Designing a minibinder for a Rhizomicrobium hemerythrin-like protein

How can a small helical protein grip a surface where methionines and aromatic rings lie among many charged side chains? That is the problem posed by this helical site on the target, a hemerythrin-like metal-binding protein from Rhizomicrobium. Covering nonpolar groups is generally favorable, but polar groups that lose their water need new partners.

The target sequence: MAYMEWNTALKVGIAIFDDEHKKLIAVINRLHEALQAGCGQADLLREVDHLIDYTAMHFRHEEMYFDDWSYPAAKPHCASHAALYGKMCGFRHAITSSNGSGFHGLRATEEMLKFLKSWWFDHILIEDQAYGTYLMNKGVR

The starting binder: MTKEELKKLRKDYKKKIKEVNAKIRSDDFDNLSYEKQEELFKEHRELMSEYDKVDKLYKKFLQ

Co-folded model of the target and the binder:
């Protein structure tokens, strides 16, 4: 049973971004699996760093579409992206702080996963659905 | 650099970024070593940095 599950309610209707959302969910699940398996801190940080890198790439890709297609809600959407990225960097810092305490790193990783699961469901279902409707009306697939 | 040169350079960077994004999205990416995955993410970050500089300059010519 996956920690975060893709379903068709998450479809935004732009094929490239639906694919990227599926991949993002898979990366979140991979971090959760590493945590549940008791992987060492180095392995957890590699997964955290890949999640941060993939998220940044995905956000910039969406933002380039917002610019190219003059998406009216681009500014508040980009602000949401910047806020999440800052949160993820904060979680990464918490995980690496006082690395002589493996308990602290594990707890920070659990908190990150719980926050991201909730954040991504809300973000895709609300903000990303809005750009999906707009872009589809412009003929973007 | 002229407005037209910036517009072309901006477009060229977008094309390169699209190509790297496709590699990172691919199933083949998941089978790469962490080092090779990091190289692609580094390439993406470098391309985005150059794109952002060009985009900022280009948009100044629009205003």
């Amino acid at each position: 049973m996956a920690y975060m599950e893709w379903n068709t309610a998450l479809k935004v209707g732009i094929a490239i971004f639906d694919d990227e959302h599926k991949k993002l969910i898979a990366v979140i699940n991979r971090l959760h699996e590493a945590l549940q398996a008791g992987c060492g801190q180095a392995d957890l940080l590699r997964e955290v760093d890949h999640l941060i890198d993939y998220t940044a790439m995905h956000f910039r890709h969406e933002e380039m579409y917002f610019d190219d297609w003059s998406y009216p809600a681009a500014k508040p959407h980009c602000a949401s992206h910047a806020a999440l990225y800052g949160k993820m960097c904060g979680f990464r810092h918490a995980i690496t702080s006082s690395n002589g305490s493996g308990f602290h790193g594990l707890r920070a990783t659990e908190e990150m996963l719980k926050f991201l699961k909730s954040w991504w469901f809300d973000h895709i279902l609300i903000e990303d659905q809005a750009y999906g409707t707009y872009l589809m009306n412009k003929g973007v697939r | 650099m002229t407005k037209e040169e910036l517009k072309k350079l901006r477009k060229d960077y977008k094309k390169k970024i699209k190509e790297v994004n496709a590699k990172i999205r691919s199933d083949d990416f998941d089978n790469l070593s962490y080092e090779k995955q990091e190289e692609l993410f580094k390439e993406h970050r470098e391309l985005m940095s150059e794109y952002d500089k060009v985009d900022k300059l280009y948009k100044k010519f629009l205003q």

All structures and binding effects here are computed predictions, not measurements. Each mutant is made from the running best and compared with it, and its mutations carry forward only if it takes over that role. Residues belong to the binder unless marked as the target's.

Problem: What does K14M/Y51F do to the starting design?

Solution: It is predicted to destabilize the complex. Both original residues rest against target M64, and K14 forms a salt bridge with target D68. Methionine cannot keep that charge pair, a possible cause, but the mutant has no reliable placement in which to check.

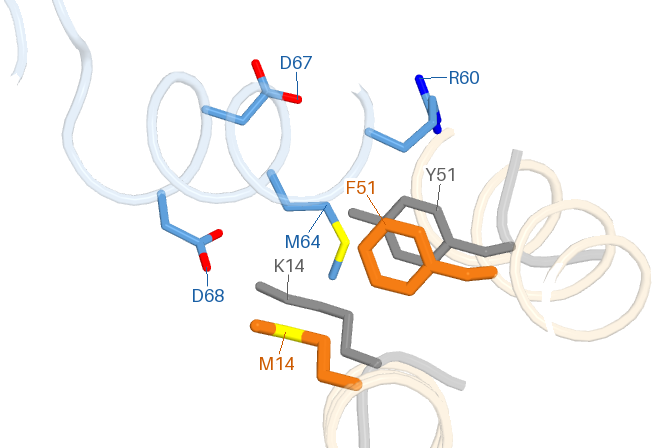
K14M/Y51F near target R60, M64, D67 and D68, with old side chains gray, new ones orange and target residues blue. The close-ups each come from a single predicted structure, whose polar contacts are dashed; the text goes by what most predictions agree on, which may be fewer bonds.

Problem: How does R10K/D30K/Y51M fare?

Solution: Strong destabilization is predicted, and the binding geometry becomes uncertain. Originally R10 pairs with target D67, D30 pairs with target K23, and Y51 touches target M64. Reversing the charge at position 30 could turn attraction into repulsion, though any of the three mutations may contribute.

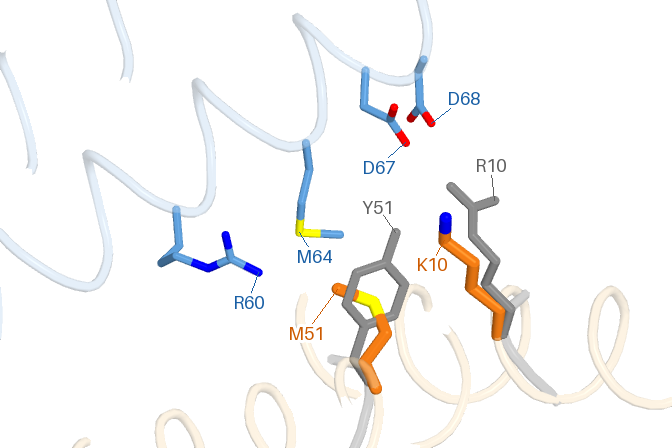
Y51M and R10K overlaid on the earlier pose, with target R60, M64, D67 and D68.

Problem: What follows from N21M/Q37Y?

Solution: The pair is predicted to destabilize the complex greatly. N21 lies against target M57, while Q37 only grazes target H50. Both replacements are larger and less polar and might crowd the interface, but no dependable arrangement emerges to show this.

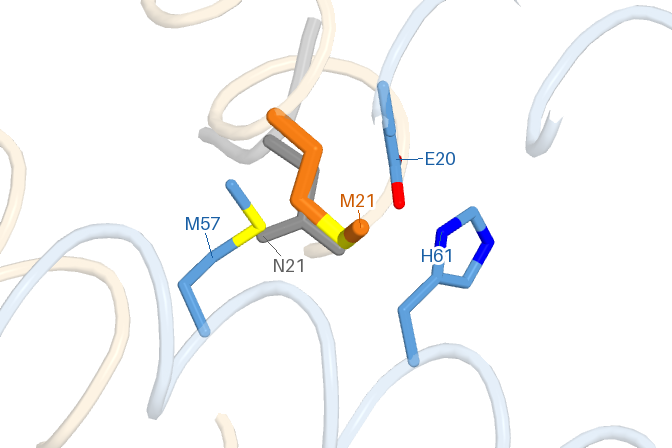
N21M beside target E20, M57 and H61.

Problem: And H44R/K59Q, both in the third helix?

Solution: These too are predicted to be strongly destabilizing. H44 contacts target M57, and K59 forms a salt bridge with target D67. The new contacts are unresolved, but placing a charge beside methionine and removing one beside aspartate could each be costly.

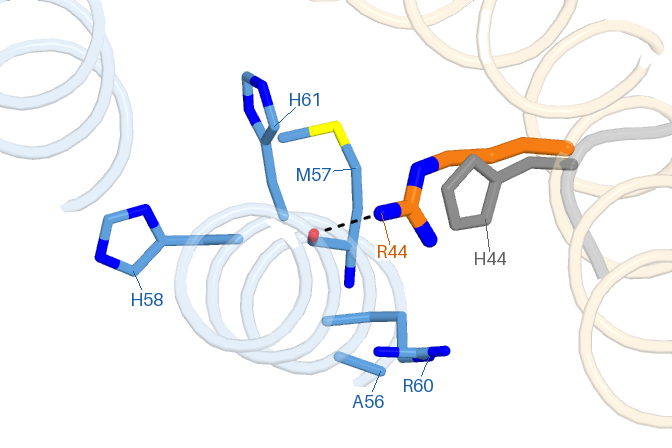
H44R among target A56, M57, H58, R60 and H61.

Problem: What is the effect of I24D/H44T?

Solution: The predicted complex is much less stable, with no clear binding mode. I24 covers target Y54 and M57, and H44 also meets that methionine. A carboxylate and a short threonine probably make a poor cover for this nonpolar patch.

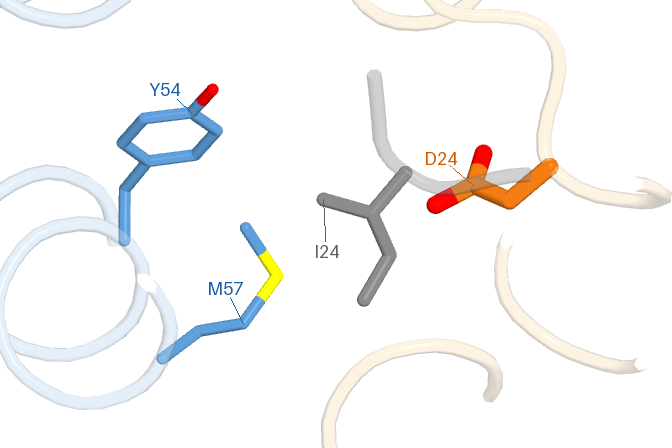
I24D superimposed on the earlier pose, with target Y54 and M57.

Problem: How does the complex respond to Y34L/D52E?

Solution: It is predicted to be heavily destabilized. Y34 lies against target R46, and D52 pairs with target R60. Leucine lacks the flat ring that suits arginine, and glutamate extends the charge's reach. Either could matter, since the mutant's placement is uncertain.

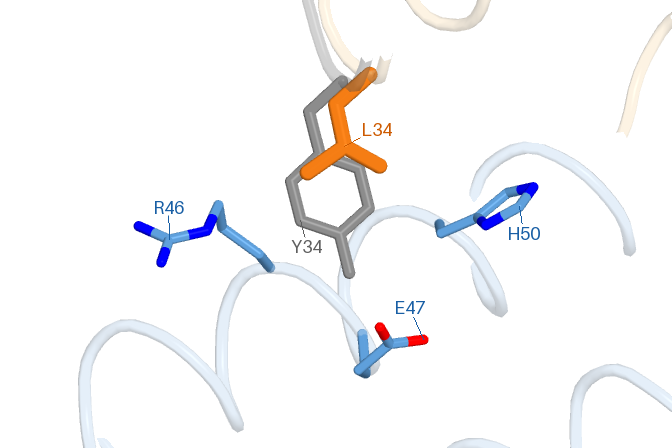
Y34L near target R46, E47 and H50.

Problem: What does F41Y do on its own?

Solution: It is predicted to stabilize the complex greatly, and this mutant becomes the running best. Both rings nestle against target H50, D53 and Y54, so the contacts alone do not explain the gain. The added hydroxyl plausibly suits these polar neighbors while the ring preserves the packing.

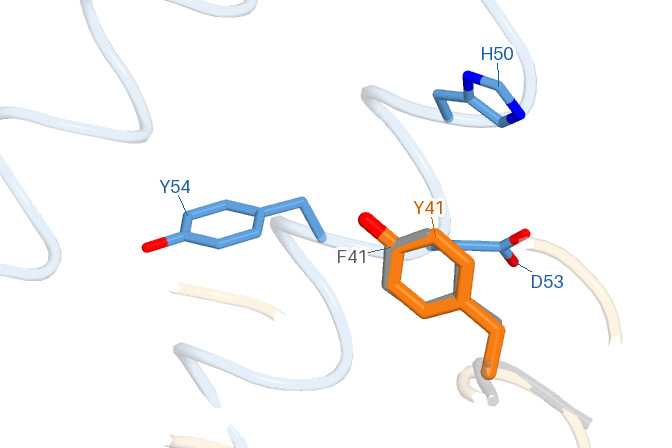
F41Y against target H50, D53 and Y54.

Problem: With Y41 in place, what comes of R25Y/D30K?

Solution: A large loss of stability is predicted. R25 touches target I16 and forms a salt bridge with target E20. Tyrosine contacts target E20, K23, Y54 and M57, with a backbone hydrogen bond to that lysine, but gives up the charge pair. K30 loses the bridges D30 now makes to target K23 and R30, and N21 leaves target M57. The added packing apparently cannot offset these losses.

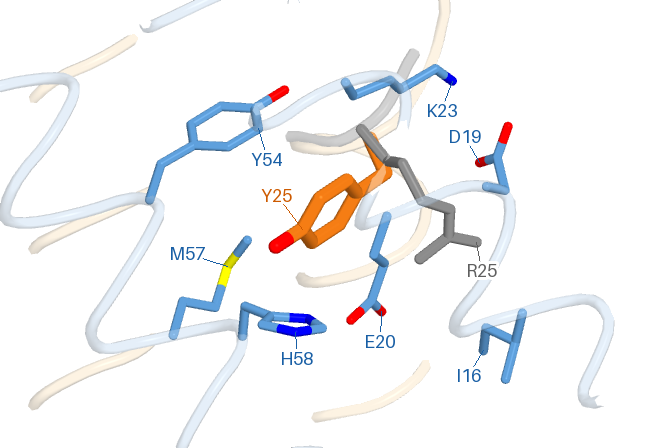
R25Y with target I16, D19, E20, K23, Y54, M57 and H58.

Problem: What if N21L is the only mutation?

Solution: It is predicted to destabilize the complex sharply. Leucine keeps the contact with target M57 and adds one with target H61, so lost packing is no explanation. Together with the earlier methionine mutant, this suggests that the position favors asparagine's polar amide.

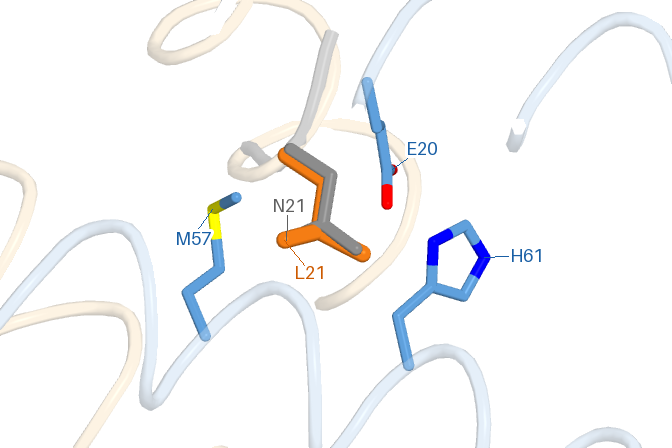
N21L alongside target E20, M57 and H61.

Problem: Where does K14Y/I24R/Y34I lead?

Solution: It leads to severe predicted destabilization and no trustworthy pose. The mutations remove the charge facing target D68, put a charge where I24 covers target Y54 and M57, and take away the ring beside target R46. Their separate costs are unknown.

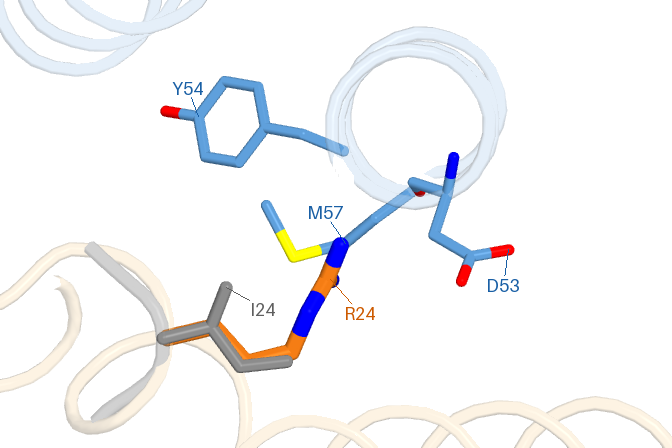
I24R laid over the earlier pose, with target D53, Y54 and M57.

Problem: How does R25K/Y41H/Y51F compare?

Solution: Predicted stability is about unchanged, so the running best stays. K25 retains the salt bridge to target E20 while trading target I16 for target Y54 and M57. H41 loses target Y54 but still touches target D53 and hydrogen-bonds to target H50. F51 remains on target M64. Each replacement seems to preserve much of the original role, although opposing effects could cancel.

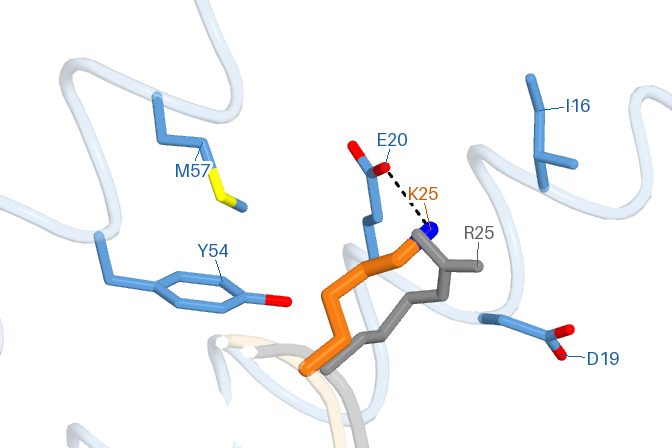
R25K near target I16, D19, E20, Y54 and M57.

Problem: What about the loop mutation S26R?

Solution: The prediction is a strongly destabilized complex. Serine and arginine both merely brush target K23, so the contacts offer no explanation. Repulsion from that lysine or a change in loop shape is possible.

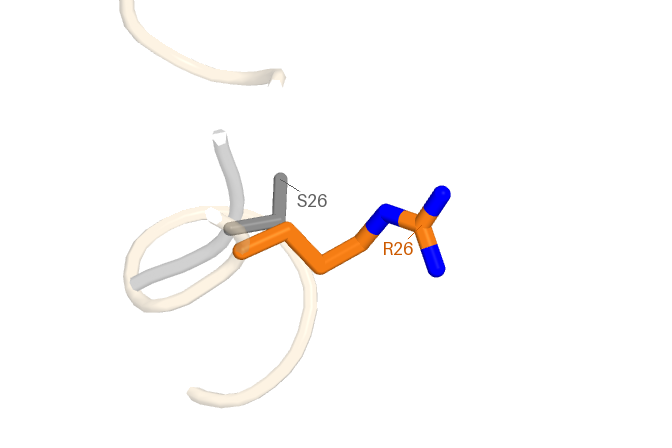
S26R, with no target residue close enough to draw.

Problem: What happens with I24Y/Y34S?

Solution: This mutant is predicted to destabilize the complex greatly, leaving the binder's position in doubt. Tyrosine may be too bulky for isoleucine's place on target Y54 and M57, while serine offers little to replace the ring against target R46.

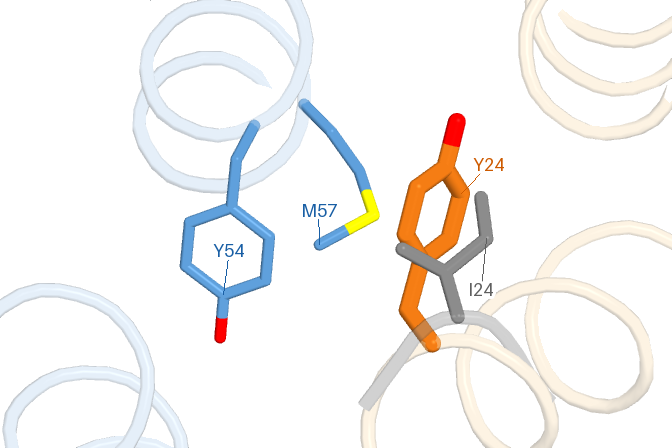
I24Y overlaid on the earlier pose, with target Y54 and M57.

Problem: What does K18E/R25A change?

Solution: It is predicted to stabilize the complex, and both mutations join Y41 in the running best. K18 has no consistent partner, whereas E18 lies against target H61 and hydrogen-bonds to it. A25 gives up arginine's contacts with target I16 and E20, salt bridge included, and only skims target K23 and Y54. The new hydrogen bond may outweigh that loss, but neither mutation is tested alone.

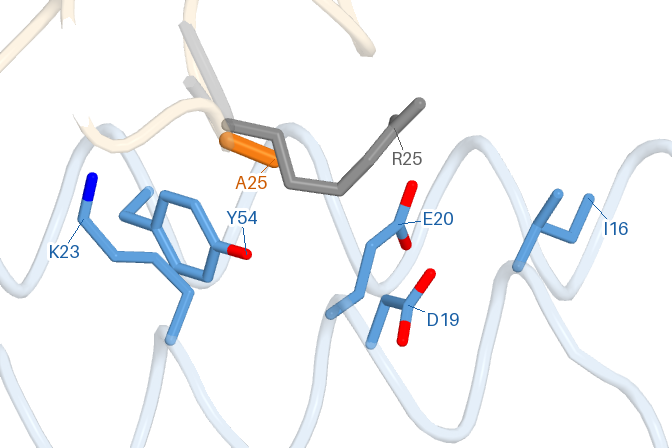
R25A with target I16, D19, E20, K23 and Y54.

Problem: How does Y34M/D55N perform?

Solution: It is predicted to leave the complex about as stable as before and is not kept. Methionine takes over tyrosine's contact with target R46, and N55 replaces a like-charge approach to target D67 with a hydrogen bond. That apparent relief brings no net gain, perhaps because it is small or offset by losing the ring.

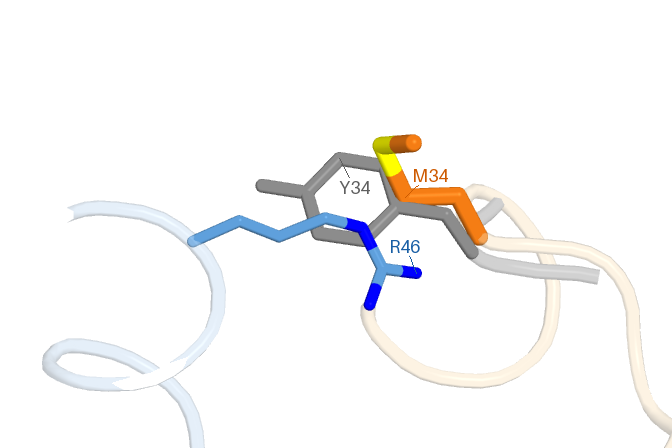
Y34M next to target R46.

Problem: What results from E18S/I24W/D30E?

Solution: Predicted stability falls steeply. S18 keeps the hydrogen bond to target H61 without the packing, and E30 preserves the bridges to target K23 and R30. W24 spreads beyond target Y54 and M57 to target E20, K23 and H58. Nearby, N21 trades its packing against target M57 for hydrogen bonds to that residue's backbone and target E20. S26 loses a backbone hydrogen bond to target K23, while W24 makes one, and F29 leaves target H50. These shifts suggest that the large indole may displace its neighbors.

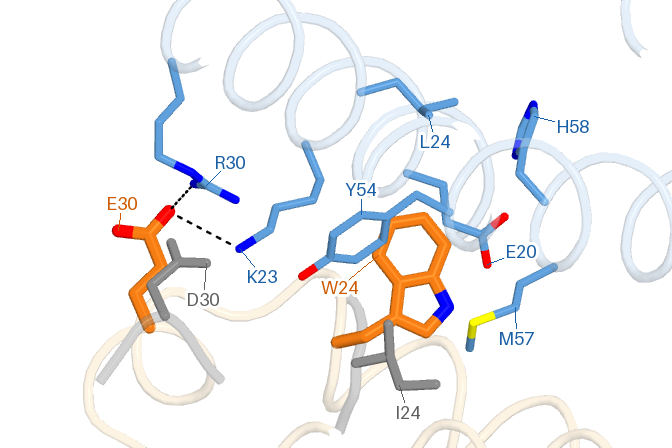
I24W/D30E amid target E20, K23, L24, R30, Y54, M57 and H58.

Problem: What is expected of K14E/F29Q/Y41G?

Solution: It is predicted to be highly destabilizing, with no settled pose. K14E puts an acid where lysine meets target M64 and D68. The other mutations remove two rings from target H50, including Y41, which hydrogen-bonds to it in the running best. Both repulsion and lost packing are plausible causes.

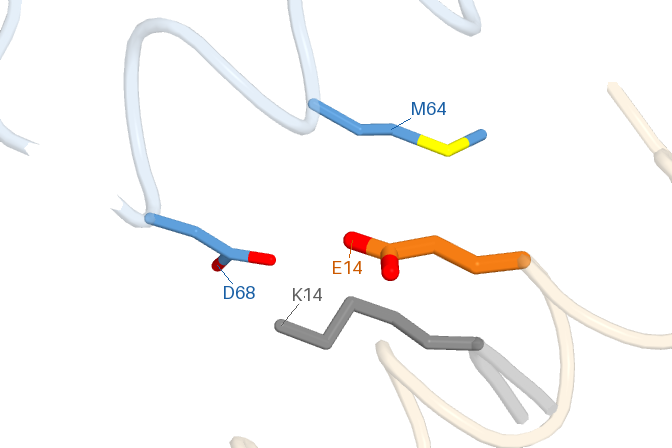
K14E beside target M64 and D68.

Problem: How does A25V/D28E/Y51K turn out?

Solution: The trio is predicted to stabilize the complex and passes into the running best. Where alanine makes only glancing contact, V25 fits against target D19, E20 and Y54. Position 28 has no lasting contact before or after, and K51 touches target M64 as tyrosine does. Elsewhere, K14 gains contact with target Y65, E18 hydrogen-bonds to that tyrosine, and N21 hydrogen-bonds to target E20. In exchange, R10, F29 and M48 lose target D68, H50 and M64, respectively. The first helix may be better seated, though no single mutation can take the credit.

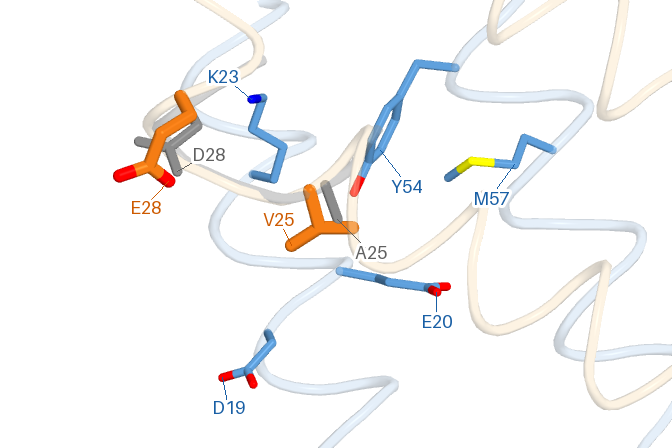
A25V/D28E with target D19, E20, K23, Y54 and M57.

Problem: What does V25P/E38D do?

Solution: It is predicted to destabilize the complex severely. P25 exchanges valine's contacts for one with target K23, and D38 remains an acid close to target D53. K14 loses target Y65, while N21 gains packing against target H61 but loses its hydrogen bond to target E20. Proline, which lacks a backbone amide hydrogen, may distort the end of the first helix.

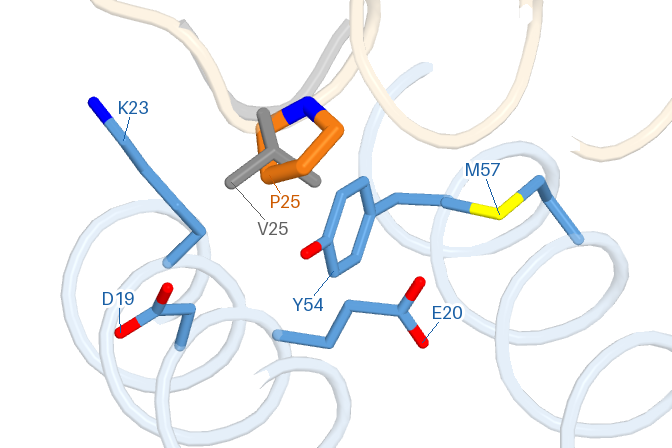
V25P near target D19, E20, K23, Y54 and M57.

The overall best design carries K18E/R25V/D28E/F41Y/Y51K. It has a confidently modelled interface and is predicted to form a much more stable complex than the starting binder.

Its sequence: MTKEELKKLRKDYKKKIEEVNAKIVSDEFDNLSYEKQEELYKEHRELMSEKDKVDKLYKKFLQ

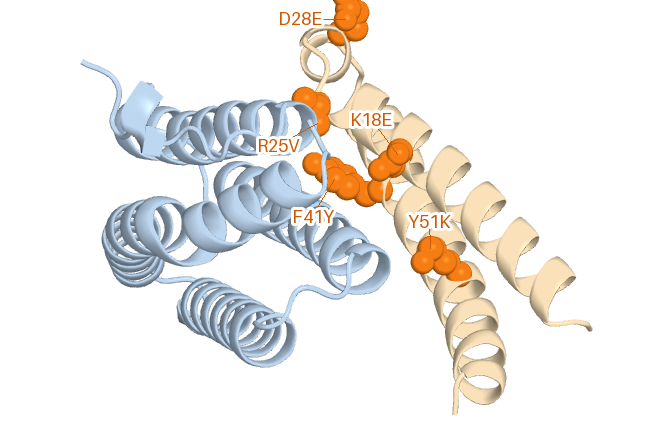
The whole final complex, with the target pale blue, the binder pale orange and side chains that differ from the start as orange spheres.

For this target, the predictions favor compact packing surrounded by matched polar groups. I24 covers target Y54 and M57, supported by V25 and H44. Position 41 favors a ring with a polar group beside target H50 and D53, and tyrosine there is the only gain traced to one mutation. Position 21 favors asparagine, which in the best design hydrogen-bonds to target E20 and H61, while E18 does so with target H61 and Y65.

Around this center, the favored design keeps complementary charges: R10 and K59 with target D67, K14 with target D68, D30 with target K23 and R30, R45 with target D53, and D52 with target R60. Position 51 appears to accept several side chains that reach target M64, and tyrosine or methionine at 34 can cover target R46. The predictions argue against leucine at 21 and arginine at 26. On the less direct evidence of combined mutations, they also disfavor charged or bulky aromatic residues at 24, charge reversal at 14 or 30, glycine at 41 and proline at 25.